# Editing a minibinder against a flagellar protein

The surface this binder covers is mostly helical, with nonpolar patches set among glutamines and charged side chains. It belongs to a flagellar basal-body/hook protein C-terminal domain-containing protein from Oceanospirillales, and the sequence may be just one domain.

Target: MKVDSAFNSGLAGIQAGQKSLRAAAQSIAEAGTAAPQVDVASSLVELKTSQRQVEASAKTVKVADEVLGTLIDTLA

The 87-residue minibinder meets it with two helices.

Starting design: SIAKEIIHEFVKNIQTIGSLVEQLSKRMKKNPKETKEQFELLKEAFKLQKSSFKTVAEALGIEIPDEVEEMAEDVIEEIKKLLKKLS

In silico complex, binder last:
Amino acid sequence: MKVDSAFNSGLAGIQAGQKSLRAAAQSIAEAGTAAPQVDVASSLVELKTSQRQVEASAKTVKVADEVLGTLIDTLA
Amino acid sequence: SIAKEIIHEFVKNIQTIGSLVEQLSKRMKKNPKETKEQFELLKEAFKLQKSSFKTVAEALGIEIPDEVEEMAEDVIEEIKKLLKKLS
């Protein structure tokens, strides 16, 4: 169903964004190691991009839940 | 459950930051200025992760366990403590 697809896509976006935020933190800690391939500027852009993805995805899930009422309560 | 999966992923984020803080602490003596900058950036990165997680939890009606909130605060306080040693 279209609502199920939007809900699942939003949830996947939240999870991917959380993983990307973690990866960006890893890159920050790895800056200045003996073989650094990641620069801080790229890590900060990734961090901000991931934050925006999580927030946008959360809005998508919230809208889908409002259309269906208690869908999230059922899935939790 | 979906709520449990979202909380679990944030717990992984807390644990990853804790591990990275530990790794950086081993480099403080050799590279104090670079390590201080990395701790500052890591602290801000984690604050963004926590803010994003709280936004998701609020939007989805997820109740955050007190233990998870304590874990997150402990990480931030440890970073602050280490930054104080470098100042």

All structures and binding effects here are computed, and none is measured.

## Lys12→Arg, Leu20→Ser and Gln49→Glu

What happens when both binder helices change at once? On the first, Lys12 grazes target Arg22, and Leu20 packs against target Ala25, Gln26 and Ala29. On the second, Gln49 lies against target Leu21 and hydrogen-bonds to its backbone.

Computed binding goes up, making this the best design so far. Ser20 and Glu49 touch the target only lightly, Arg12 rests against target Arg22 despite their like charges, and binder Leu24 and Ser52 gain packing. No single edit can claim the credit.

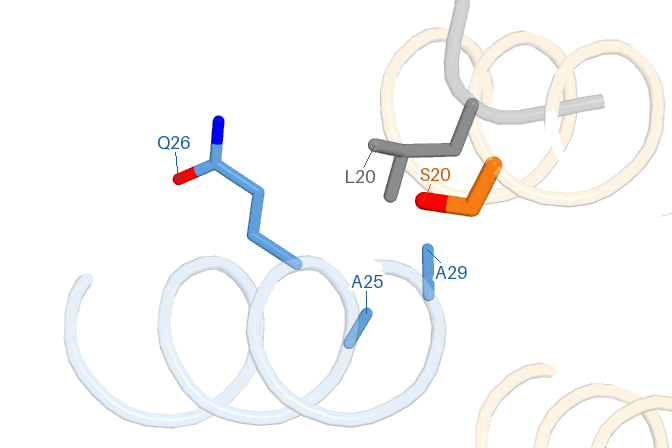
Leu20→Ser beside target Ala25, Gln26 and Ala29, with the old side chain gray, the new one orange and target residues blue. Dashes in these pictures mark polar contacts in a single prediction; the text goes by what most predictions agree on, which may be fewer bonds.

## Glu49→Lys

Does charge matter at binder Glu49, which only brushes target Gln18 and Leu21?

Lysine is predicted to bind far worse and is dropped. The mutant has no reliable placement on the target. Repulsion from nearby target Lys19 and Arg22 is a plausible cause.

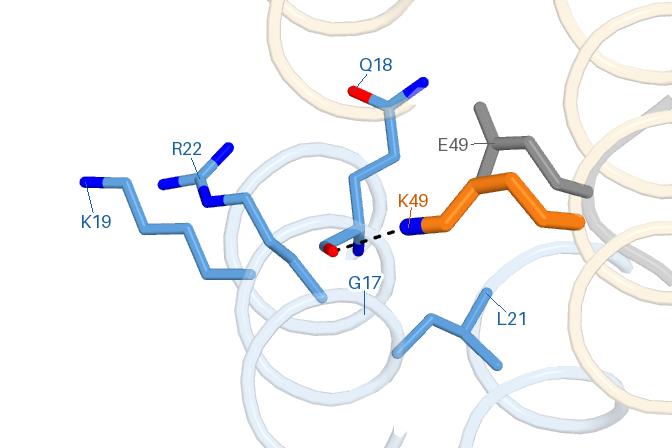
Glu49→Lys with target Gln18, Lys19, Leu21 and Arg22.

## Ala45→Leu, Ser52→Asp and Val56→Phe

How do two larger hydrophobic groups and an acid suit the second helix? Binder Ala45, Ser52 and Val56 sit against target Leu47, Val54 and Ile14, respectively.

The trio is predicted to be strongly deleterious and is discarded. No convincing complex emerges. Crowding or a buried charge could be responsible, but the effects cannot be separated.

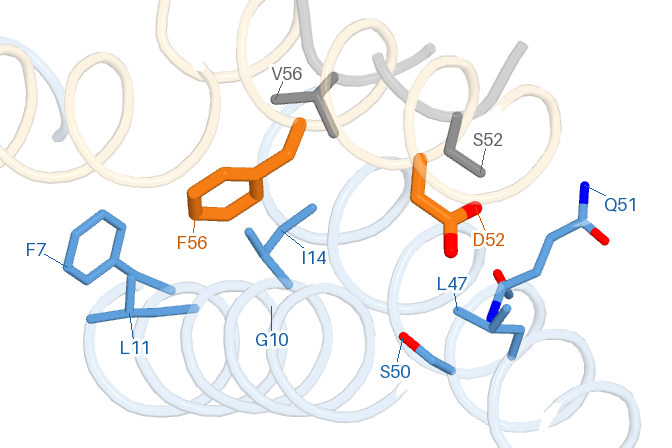
Val56→Phe and Ser52→Asp near target Phe7, Leu11, Ile14, Leu47 and Gln51.

## Leu48→Ser

What if a small hydroxyl replaces binder Leu48, which packs against target Leu47, Lys48 and Gln51?

Computed binding rises sharply, and this becomes the best design so far. Ser48 touches target Gln51 and hydrogen-bonds to Glu55. The binder shifts, giving up several contacts with target Ile28, while its Ile6 engages target Leu11, Ile14 and Gln18. Serine probably suits these polar neighbors and lets the helices settle differently.

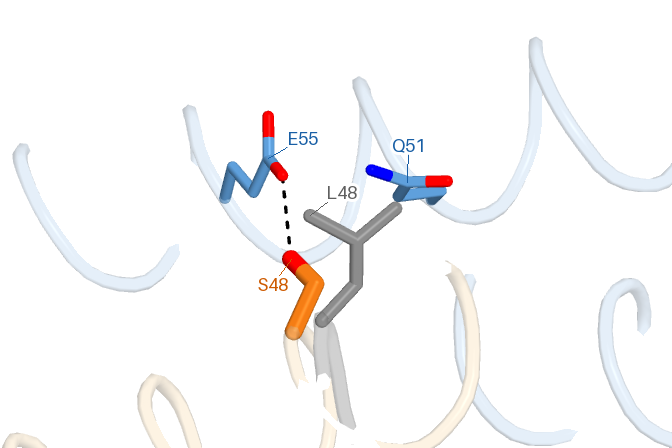
Leu48→Ser with target Gln51 and Glu55, the old binder laid onto the new pose.

## Ser20→Glu

Binder Ser20 now hydrogen-bonds to the backbone of target Ala25. How would glutamate fare there?

It underperforms badly in silico, with no trustworthy pose, so serine stays. A carboxylate cannot donate a hydrogen bond to a backbone carbonyl. Since leucine could occupy this spot, charge seems a likelier problem than size alone.

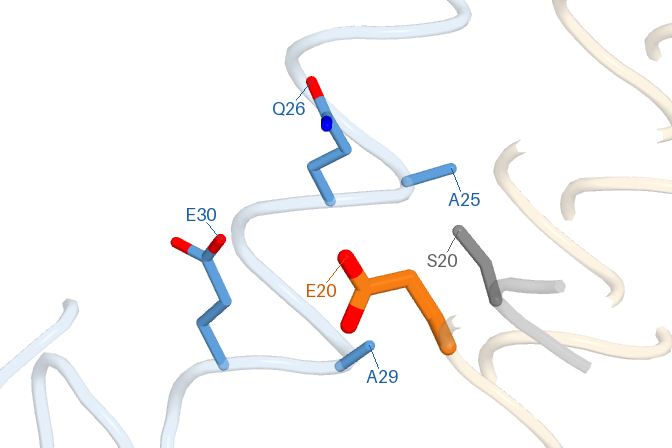
Ser20→Glu beside target Ala25, Gln26, Ala29 and Glu30.

## Ala45→Val

What does valine do in place of binder Ala45, which rests on target Leu47 and Gln51?

The edit is predicted to impair binding and is not kept. Valine adds contact with target Lys48, but binder Ile6 leaves target Leu11 and Ile14, and binder Asn13 loses its hydrogen bond to target Arg22. The branched side chain may alter how the whole binder sits.

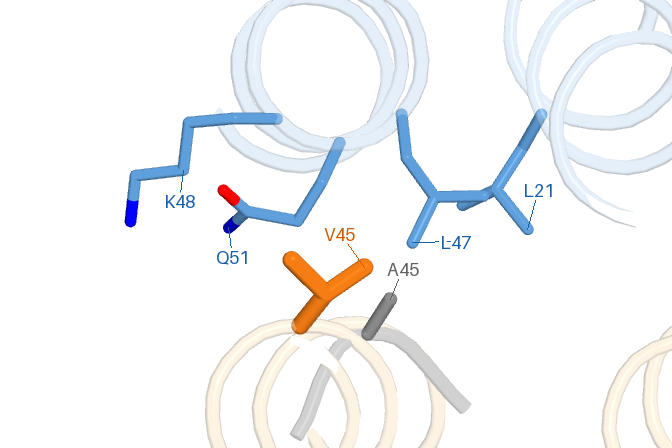
Ala45→Val among target Leu21, Leu47, Lys48 and Gln51.

## Ser48→His

Binder Ser48 touches target Gln51 and hydrogen-bonds to Glu55. Can histidine, also polar, do that job?

Computed binding falls steeply, and Ser48 remains. Histidine keeps the Gln51 contact but loses Glu55, while binder Ile6 loses its hold on target Ile14 and Gln18. With leucine also less favored, this position seems to want a small side chain as well as a hydrogen bond.

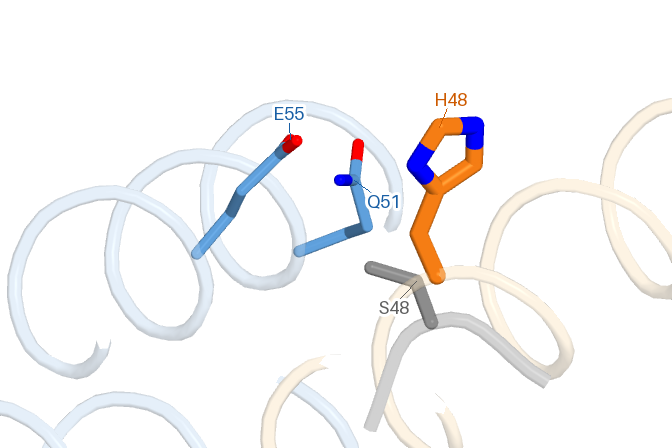
Ser48→His with target Gln51 and Glu55.

## Glu49→Asp

Binder Glu49 now packs against target Gln18 and hydrogen-bonds to it. What if the acid is one carbon shorter?

This mutant is predicted to bind much worse and is set aside. Aspartate keeps the hydrogen bond without the packing, and binder Ile6 and Leu60 lose contact with target Ile14 and Leu11, respectively. Reach apparently matters along with charge.

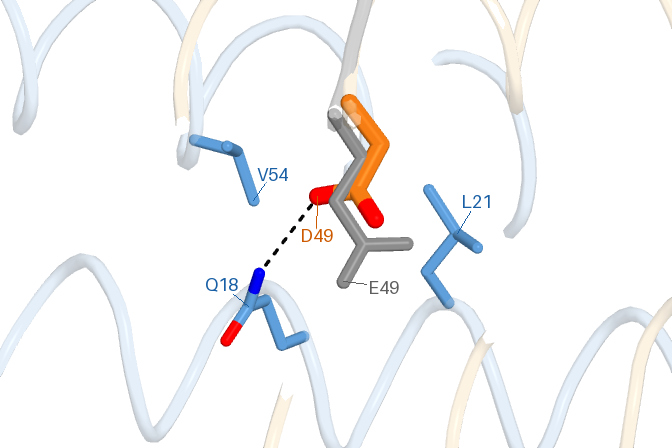
Glu49→Asp near target Gln18, Leu21 and Val54.

## Ile17→Val

Binder Ile17 hardly meets target Leu21 and Ala25. Does removing one carbon register?

Computed binding goes down, so isoleucine is retained. Valine touches the same pair just as faintly, while binder Ile6 slips off target Ile14. The local contacts do not explain the loss.

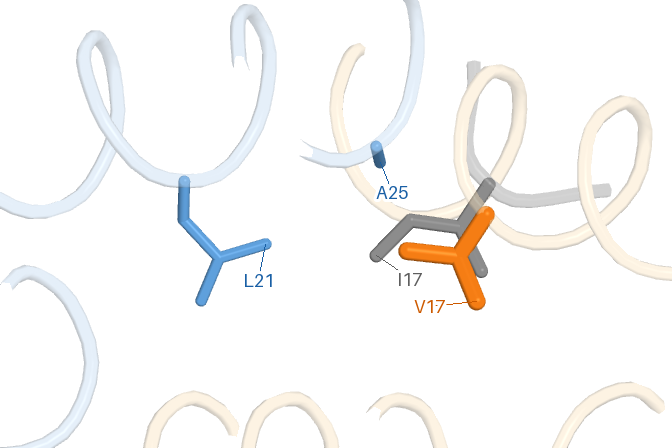
Ile17→Val facing target Leu21 and Ala25.

## Phe10→Asp

What follows when an acid replaces binder Phe10, which only skims target Gln18?

The change is predicted to be highly deleterious and is abandoned, with no dependable pose found. The ring may support the binder's own helical packing, a role aspartate would fill poorly.

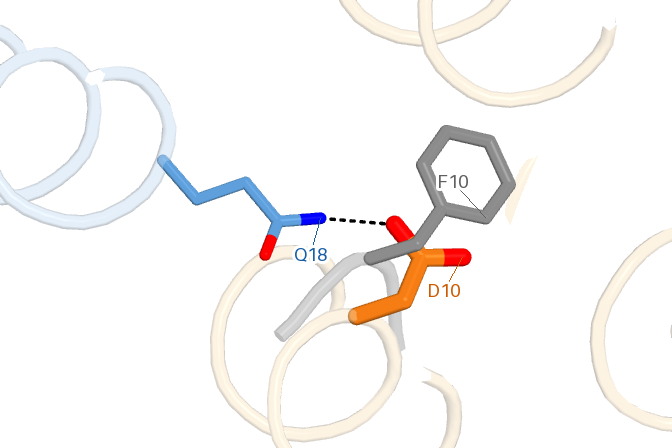
Phe10→Asp near target Gln18.

## Val56→Lys

Binder Val56 nestles among target Ile14, Ala58 and Val61. How does lysine suit this site?

It is predicted to impair binding severely, and valine stays. The complex cannot be modelled with confidence, probably because a long, charged side chain fits poorly among nonpolar neighbors.

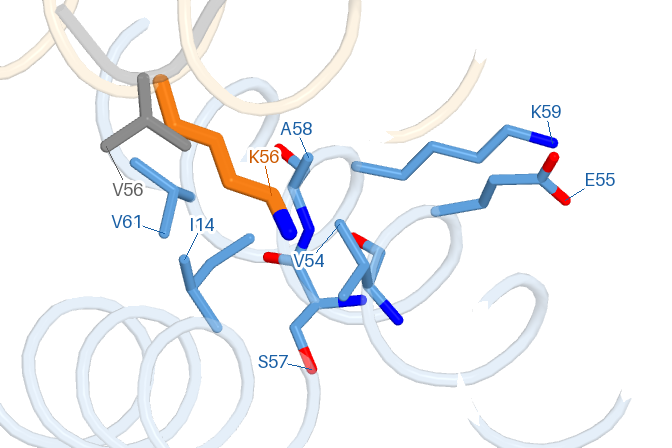
Val56→Lys near target Ile14, Ala58 and Val61, the mutant laid onto the earlier design's pose.

## Glu5→Gln, Gln38→Lys and Ala45→Tyr

What do two charge changes and an aromatic ring do together? Binder Glu5 hydrogen-bonds to target Gln15, Gln38 lies against target Ile28, and Ala45 meets target Leu47 and Gln51.

The mutant underperforms by a wide margin in silico and is discarded. It has no credible pose. Crowding by tyrosine would agree with the valine result at position 45, though either other edit could contribute.

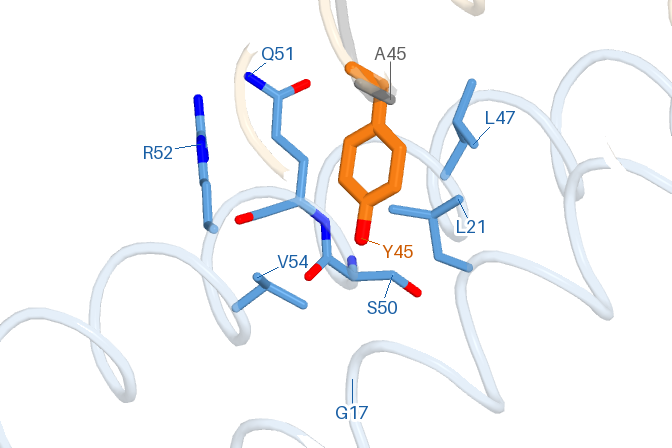
Ala45→Tyr near target Leu21, Leu47, Gln51 and Val54, the mutant laid onto the earlier design's pose.

## Ala59→Ile

Binder Ala59 touches target Asp65. What comes of a larger, branched side chain here?

It is predicted to improve binding, giving a new best design so far. Ile59 keeps that contact and also reaches target Phe7, Val61 and Lys62. It likely fills spare nonpolar space, outweighing the packing lost by binder Ser52 and Thr55.

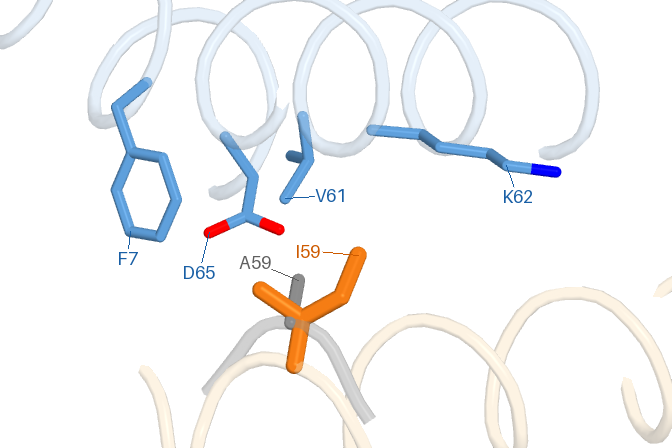
Ala59→Ile among target Phe7, Val61, Lys62 and Asp65.

## Glu9→Asn, Glu37→Leu and Ala45→Pro

What if two acids go and a proline enters the second helix? Binder Glu9 forms a salt bridge with target Arg22 and packs against Gln18 and Lys19. Binder Glu37 has no lasting target contact, and Ala45 sits on target Leu47 and Gln51.

Computed binding drops, and none of these edits is kept. The binder shifts: Asn9 hydrogen-bonds to target Gln18, Pro45 meets target Ala25, Ile28 and Leu47, and Leu37 stays clear. The lost salt bridge and proline's strain on a helix are both plausible causes.

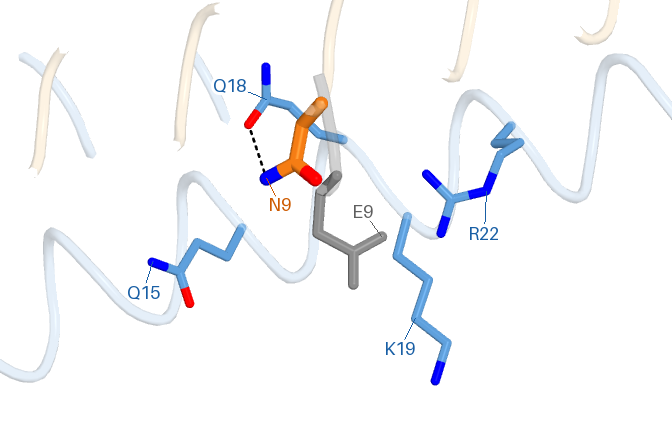
Glu9→Asn with target Gln15, Gln18, Lys19 and Arg22.

## Gln23→Lys

Binder Gln23 lies against target Ala29, next to Glu30. How does a positive charge fare?

Lysine is predicted to bind far worse, so glutamine remains. Lys23 only grazes those two residues and forms no salt bridge, while binder Arg27 loses its hydrogen bond to the backbone of target Ile28. The edit seems to loosen existing contacts without gaining a charge partner.

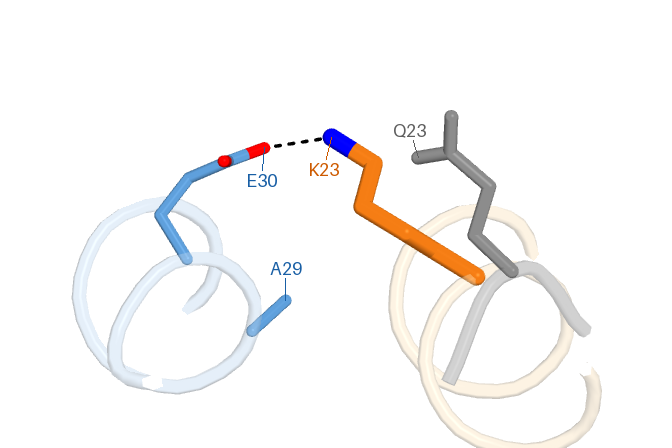
Gln23→Lys with target Ala29 and Glu30, the old binder laid onto the new pose.

## Leu24→Trp

What does tryptophan bring in place of binder Leu24, which packs against target Ile28 and Ala29?

Computed binding goes down sharply, and leucine is kept. Trp24 hydrogen-bonds to the backbone of target Ala29 and reaches the loop at Gly32 and Thr33. The binder shifts, costing its Ile6, Ser20 and Gln23 contacts with the target. The ring probably wins its new contacts at the expense of the wider fit.

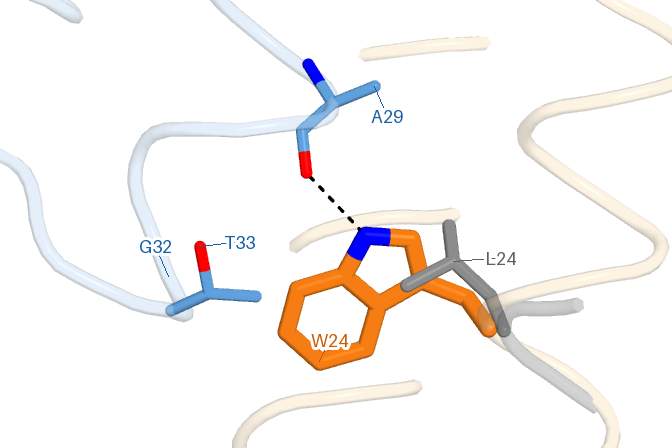
Leu24→Trp with target Ala29, Gly32 and Thr33, the old binder laid onto the new pose.

## What this target wants from a binder

The best design overall carries Lys12→Arg, Leu20→Ser, Leu48→Ser, Gln49→Glu and Ala59→Ile. It is predicted to bind far better than the start, with a confidently modelled interface.

Final design: SIAKEIIHEFVRNIQTIGSSVEQLSKRMKKNPKETKEQFELLKEAFKSEKSSFKTVAEILGIEIPDEVEEMAEDVIEEIKKLLKKLS

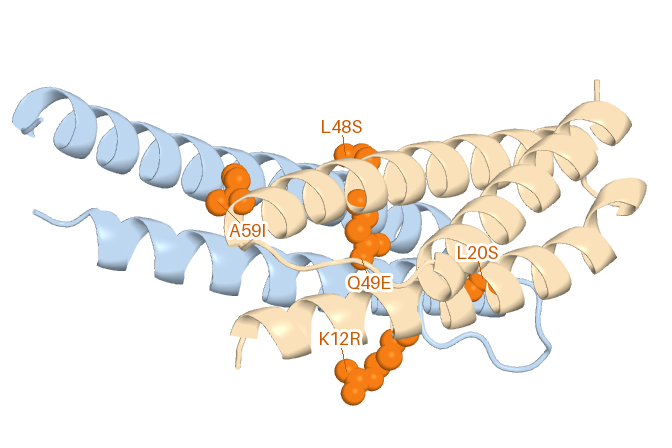
The final complex, with the target pale blue, the binder pale orange and side chains that differ from the start as orange spheres.

The predictions favor nonpolar side chains at binder positions 6, 56, 59 and 60, covering target Phe7, Leu11, Ile14 and Val61. Position 59 benefits from isoleucine's bulk. Several mutants with weaker computed binding lose Ile6's contacts, so distant edits deserve checking against this patch.

In the polar middle, the favored design sets binder Glu9 and Asn13 against target Arg22, a full-length glutamate at 49 against target Gln18, and a small serine at 48 against target Glu55. Toward the target's loop, binder Ser20 and Arg27 hydrogen-bond to backbone, while Gln23 and Leu24 cover target Ala29.

The predictions also favor keeping binder Ala45 small and preserving Phe10 and Ile17, despite their slight target contact. They disfavor lysine at binder positions 23, 49 and 56, aspartate at 10 and 49, glutamate at 20, and bulky rings at 24 and 48.